Changes to a minibinder against a Lactobacillus DNA-packaging protein

Target, a DNA-packaging protein from Lactobacillus: MSIKSLLTTVEPEDLQDVKNFCKVDGDLEDQEITGMMLSARRDIIGQVGDRIDDFFDDNWNFKYAVWLKTYHSYNNRDTSSNAMTFEIQDTYNSTINAMKDDYRYRVWLEDKENDHDDGERNEN

Starting binder: SPVTLDEKEIEEARKLFRKGLSMKKNGVSPEEILEVMKSEPIYKKVAEVVKTNPDLSDYFDIDFENPSPAELHYILVAFFFVIILMEWLLEAAQ

Structure prediction before any mutation:
Amino acid sequence: MSIKSLLTTVEPEDLQDVKNFCKVDGDLEDQEITGMMLSARRDIIGQVGDRIDDFFDDNWNFKYAVWLKTYHSYNNRDTSSNAMTFEIQDTYNSTINAMKDDYRYRVWLEDKENDHDDGERNEN
Amino acid sequence: SPVTLDEKEIEEARKLFRKGLSMKKNGVSPEEILEVMKSEPIYKKVAEVVKTNPDLSDYFDIDFENPSPAELHYILVAFFFVIILMEWLLEAAQ
């Protein structure tokens, strides 16, 4: 799944996972929850990086971070407080940092692989 | 079959989860946090919930018996998701 798709479309399976996590029955709030998920995805990808189009595919920390951020947004949508609880914030930050570490390594690997591939492909 | 938690066990899991996070915020080492968490009876039951529930076992590949310090992060995340899932199951049942 591309980053462009992640920023525009929430698959029904992903929406249902978040709804289970947020304890939501029925479909009356689906559009609002989808919006919160897309906002969370944008924020997370902006913090981690967007140069590797498939970095977030099958990425457990990405799923966890989206669930944590959406859970926070959903539970605080009707209050004047937008602060995450200390527990959610620490878990979320740790999850983001784990992705940042992996992302830096993946960028380094892809830069190295592209240099080798370019050299080999220009061999005539 | 999947192991579940009752209302009292959910509260015990929540208390241990909050204790682990508080220790982490106060700079306690992951090794010490894991030792404290492993000492509580609810810890093993949370591990059983994760291992016996397909919705959790596919997302968490954690050695709860011999966790590395790096696994503290995933154990805390797993506790949070176990608590949410078990609360959901209790509400759906009644």

Every structure and binding effect described here is computed rather than measured.

1. The starting binder has no reliably modelled position on the target, so the contacts of its His73, in helix 4, are unknown. What does H73E do to affinity? Prediction: it reduces it. The variant cannot be placed either, leaving the cost of the added negative charge unexplained. The start remains the parent sequence, the best design so far, on which the next trial builds.

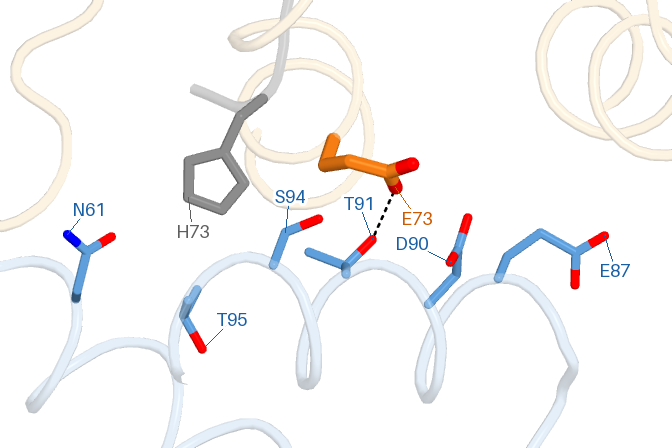
H73E, with the old side chain gray, the new one orange, and target residues including Asn61, Ser94 and Thr95 blue. Each close-up shows one of several predicted models, with close polar atoms joined by dashes; the description keeps to bonds found in a majority of the models.

2. Binder Lys25, in helix 1, and Phe81, in helix 4, likewise have no assignable partners. Does binding rise after K25R and F81V together? Prediction: no, it falls. The complex remains uncertain. One change keeps a positive charge and the other removes an aromatic ring, but their effects cannot be separated.

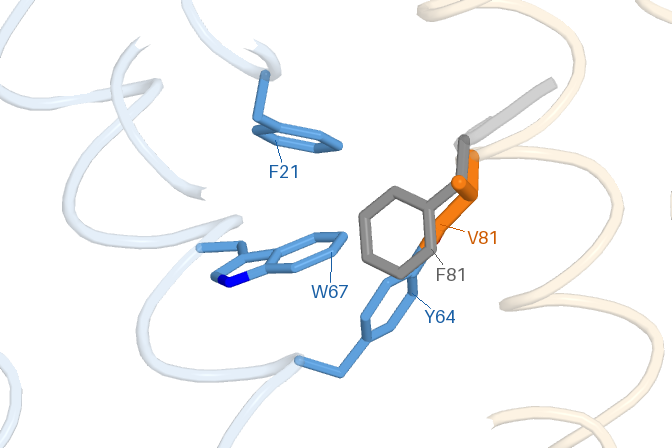
F81V with target Phe21, Tyr64 and Trp67.

3. Binder Leu85, in helix 4, also has no known contacts. Is L85E a gain or a loss for binding? Prediction: seemingly a gain. The binder now takes a definite position, with Glu85 forming a salt bridge to target Lys23. That charge pairing, which leucine cannot offer, probably helps anchor the helix. L85E enters the parent sequence.

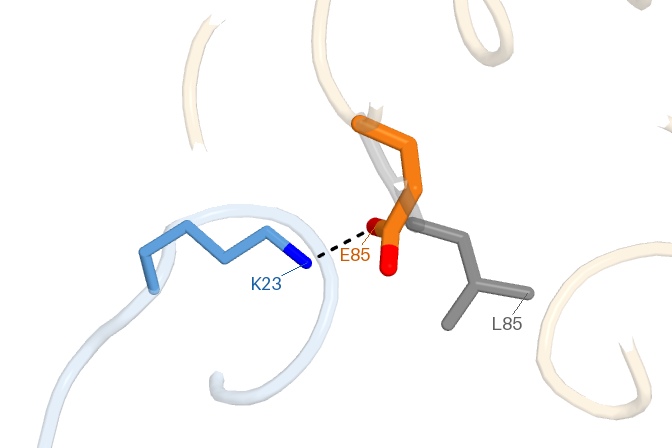
L85E with target Lys23.

4. Binder Arg18, in helix 1, lies against target Glu87 and forms a salt bridge with it. Is R18E likely to harm binding? Prediction: yes, severely. The binder can no longer be placed reliably. Reversing the charge probably turns attraction to Glu87 into repulsion, and Arg18 stays.

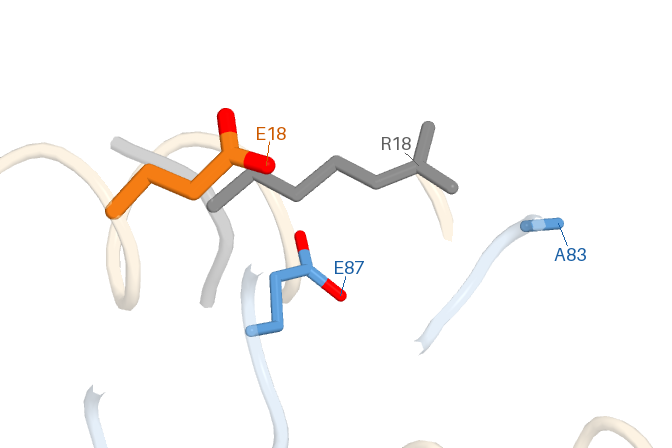
R18E with target Ala83 and Glu87.

5. Binder Glu85 pairs with target Lys23. Does E85W weaken binding? Prediction: yes, it does. No dependable arrangement of the complex emerges. Tryptophan, like the original leucine, is uncharged, and its bulk apparently cannot replace the salt bridge.

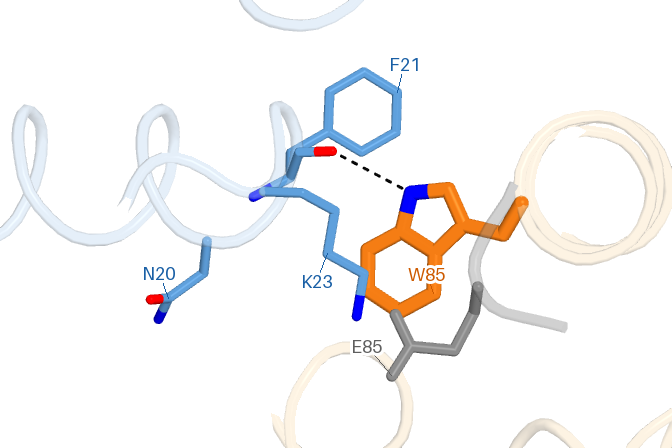
E85W with target Asn20, Phe21 and Lys23.

6. Binder Phe81 nestles against target Phe21, Trp67 and Leu68. What does F81D do to affinity? Prediction: it reduces it greatly. The binder loses its defined position. Aspartate likely fails on two counts, leaving this hydrophobic patch unfilled and putting a charge where little water can reach it.

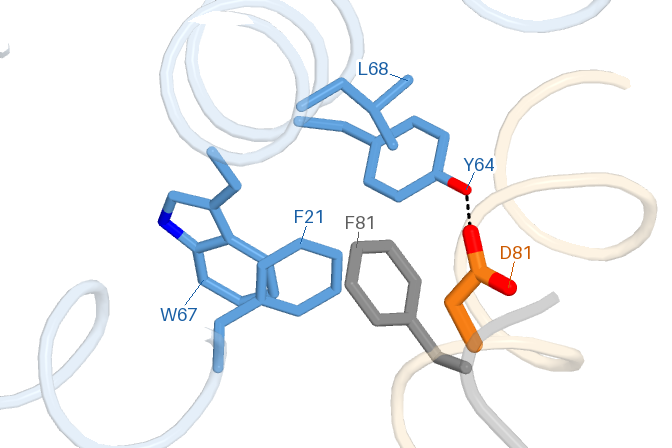
F81D with target Phe21, Tyr64, Trp67 and Leu68.

7. Binder Phe17, in helix 1, contacts target Met84 and Glu87, while binder Asp58, in a loop, grazes target Trp60. Does binding rise after F17H and D58P? Prediction: yes, it rises. His17 keeps only the Glu87 contact, and Pro58 still just brushes Trp60. Elsewhere, binder Arg18 meets target Phe86, and binder Leu21 and Lys25 reach target Asp90, the lysine through a salt bridge. Binder Phe80 leaves target Met84. Histidine may suit the acidic surroundings and proline may stiffen the loop, but neither is tested alone. Both join the parent sequence.

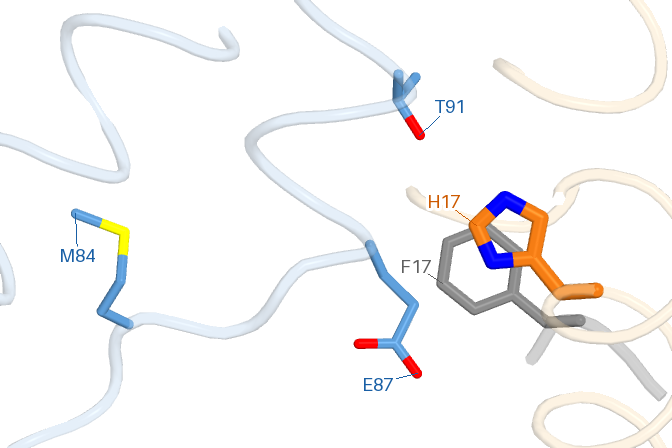
F17H with target Met84, Glu87 and Thr91.

8. Binder Phe60, in a loop, rests against target Tyr64. Is F60Y a gain or a loss? Prediction: seemingly a large loss. The variant has no trustworthy placement. Tyrosine adds only a hydroxyl, so the site may lack either room or a hydrogen-bond partner for it.

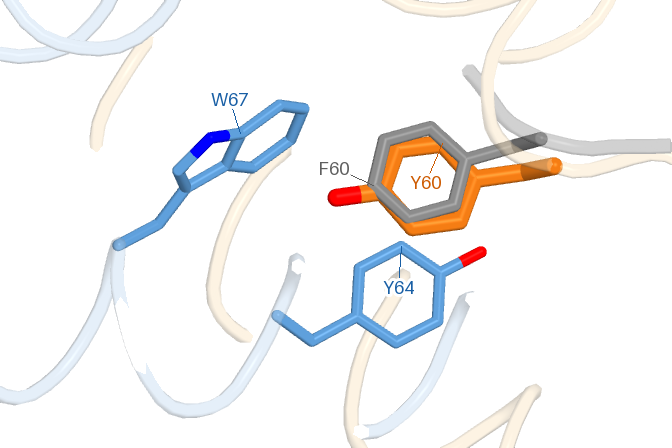
F60Y with target Tyr64 and Trp67.

9. Binder Leu21, in helix 1, contacts target Asp90, and binder Pro58 skims target Trp60. Are L21N and P58F together likely to be harmful? Prediction: yes, likely harmful. Asn21 hardly reaches Asp90, and Phe58 adds no real contact with Trp60. Looser helix packing or a more flexible loop could be responsible.

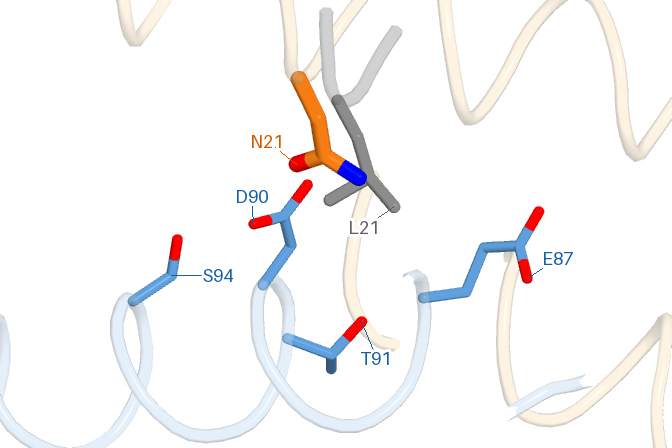
L21N with target Glu87, Asp90, Thr91 and Ser94.

10. Binder Arg18 touches target Phe86 and pairs with target Glu87, while binder Glu85 pairs with target Lys23. Do R18V and E85N weaken binding? Prediction: yes, they do. Val18 still touches Phe86 and Glu87, and Asn85 hydrogen-bonds to Lys23, but both salt bridges disappear, as does the one from binder Lys25 to target Asp90. The lost charge pairs probably outweigh a new contact between binder Phe81 and target Tyr64, though each change's share is unknown.

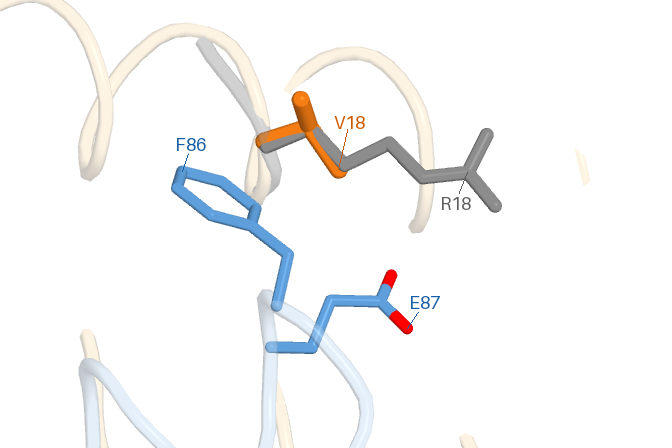
R18V with target Phe86 and Glu87.

11. Binder Leu56, in a loop, makes only glancing contact with target Phe21. What does L56F do to affinity? Prediction: it reduces it. The new ring is just as marginal against Phe21, so the contacts do not explain the loss.

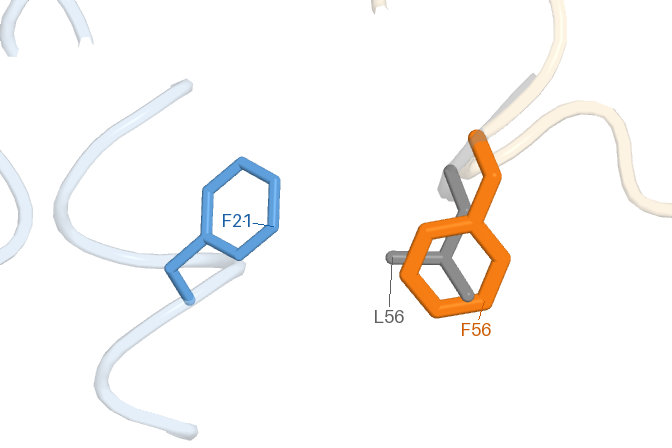
L56F with target Phe21.

12. Binder Phe60 sits against target Tyr64. Does binding rise after F60L? Prediction: no, it falls. Leu60 keeps that contact, and binder Phe81 also reaches Tyr64. Leucine costs less than tyrosine does, suggesting that the site needs a nonpolar side chain and prefers a plain aromatic ring.

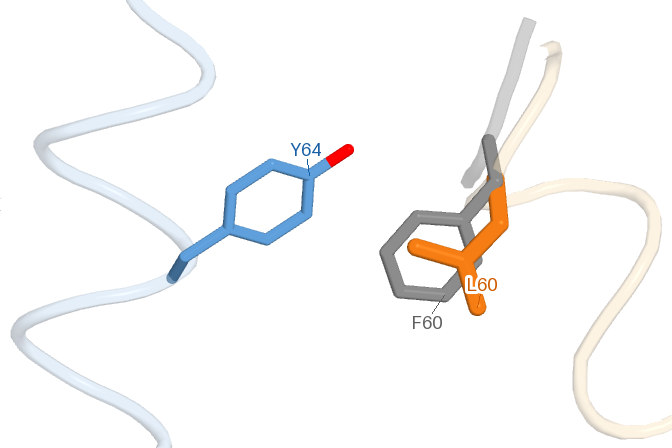
F60L with target Tyr64.

13. Binder Tyr59, in a loop, touches target Asp17, Phe21, Trp60 and Trp67, with a hydrogen bond to Asp17 and a backbone hydrogen bond to target Tyr64. Binder Phe81 covers target Phe21, Trp67 and Leu68. Are Y59R and F81L together a gain or a loss? Prediction: seemingly a heavy loss. The complex becomes uncertain. Two rings leave the same hydrophobic surface, and this trial alone cannot divide the blame.

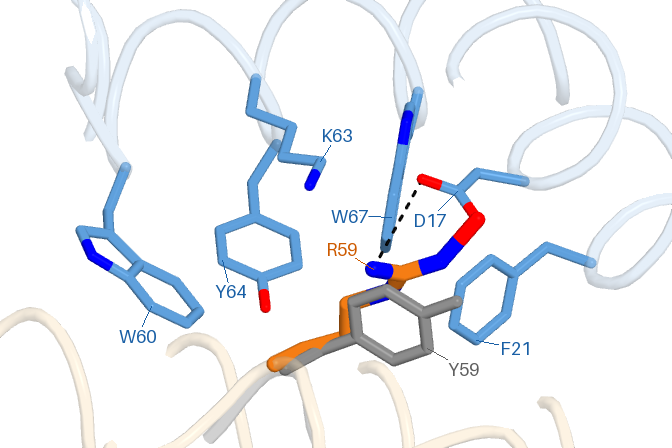
Y59R with target residues including Asp17, Phe21, Trp60 and Trp67.

14. In the parent sequence, binder Phe81 still meets target Phe21, Trp67 and Leu68. Is F81L alone likely to be harmful? Prediction: yes, very harmful. Again the binder cannot be placed. Hydrophobicity seems insufficient without the size and flat face of a ring. This change could account for the previous loss, leaving the effect of Y59R unresolved.

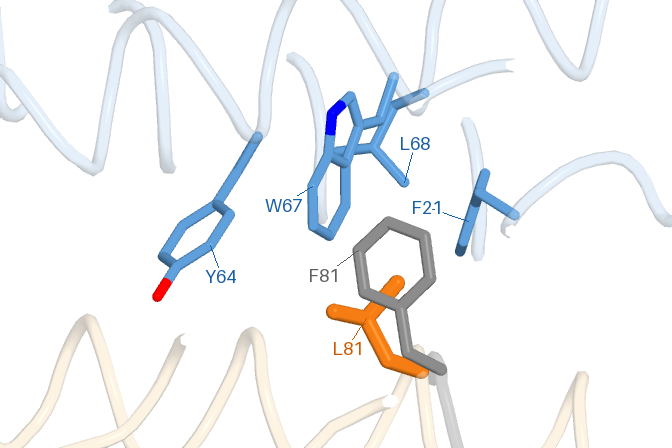
F81L with target Phe21, Tyr64, Trp67 and Leu68.

15. Binder Phe80, in helix 4, presses against target Leu68, Tyr71 and Ile88. Does F80V weaken binding? Prediction: no, it strengthens it. Val80 touches target Thr91 instead, while binder Phe81 and Ile84 gain contacts with target Tyr64 and Ile88, respectively. Binder Arg18 loses its packing against target Glu87, and binder Lys25 its salt bridge to target Asp90. The smaller side chain may let helix 4 seat better. F80V is carried forward.

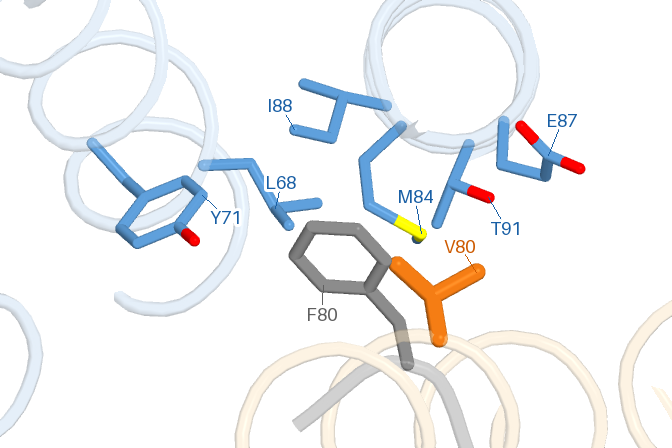
F80V with target residues including Leu68, Tyr71, Ile88 and Thr91.

16. Binder Leu21 lies against target Asp90. What does L21V do to affinity? Prediction: it raises it greatly. Val21 keeps the contact, and binder Lys25 regains its salt bridge to Asp90. A shorter, still nonpolar side chain plausibly lets the charges approach while preserving packing. L21V joins the parent sequence.

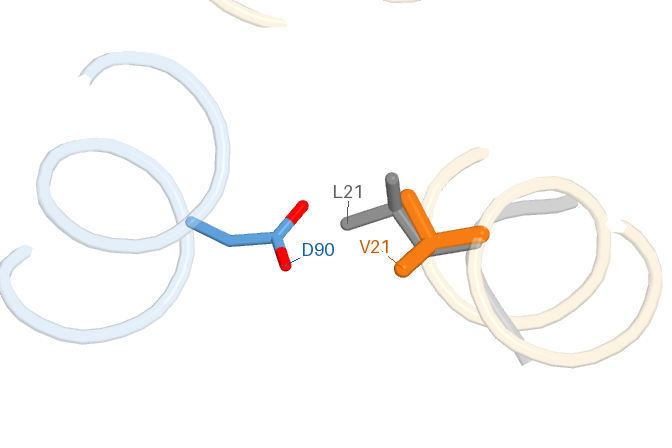
L21V with target Asp90.

17. Binder Tyr59 now contacts target Trp60 and Trp67, with a backbone hydrogen bond to target Tyr64. Does binding rise after Y59A? Prediction: no, it stays about flat. Ala59 retains all these interactions, suggesting that the ring contributes little in this setting. The parent sequence keeps Tyr59.

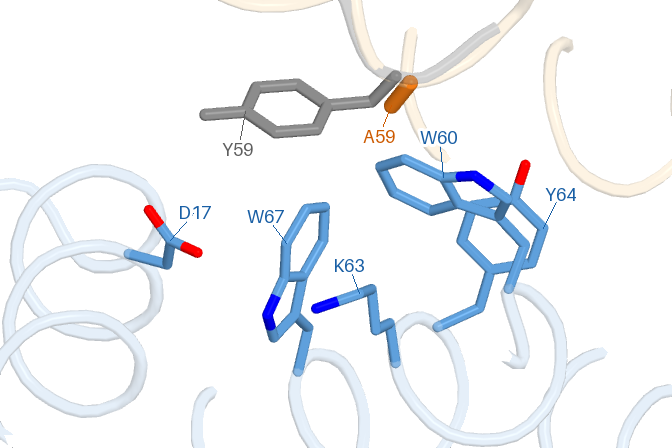
Y59A with target residues including Trp60, Tyr64 and Trp67.

The best design comes from trial 16 and carries F17H, L21V, D58P, F80V and L85E. It is predicted to bind far better than the start, with a well-defined interface.

Final binder: SPVTLDEKEIEEARKLHRKGVSMKKNGVSPEEILEVMKSEPIYKKVAEVVKTNPDLSPYFDIDFENPSPAELHYILVAFVFVIIEMEWLLEAAQ

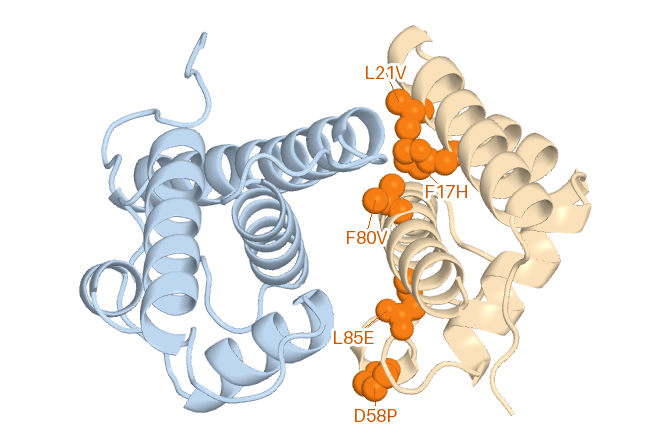
The final complex, with the target pale blue, the binder pale orange and side chains that differ from the start as orange spheres.

For this target, the predictions favor an aromatic core flanked by salt bridges. Binder Phe81 covers target Phe21, Tyr64, Trp67 and Leu68, and binder Phe60 meets Tyr64. Both positions prefer phenylalanine to every replacement tried. Binder Tyr74, Val77 and Ile84 extend this surface but are untested, while binder His73 hydrogen-bonds to target Asn61 and Ser94.

Around the core, the predictions favor an acid at binder position 85 facing target Lys23, and arginine at 18 facing target Glu87. Compact valines suit binder positions 80 and 21, the latter apparently helping binder Lys25 pair with target Asp90. Binder His17 and Pro58 are supported only as a pair, and position 59 tolerates alanine. The predictions argue against removing or reversing the paired charges, putting polar groups or smaller side chains at 60 and 81, and using bulkier residues at 21, 56 and 80.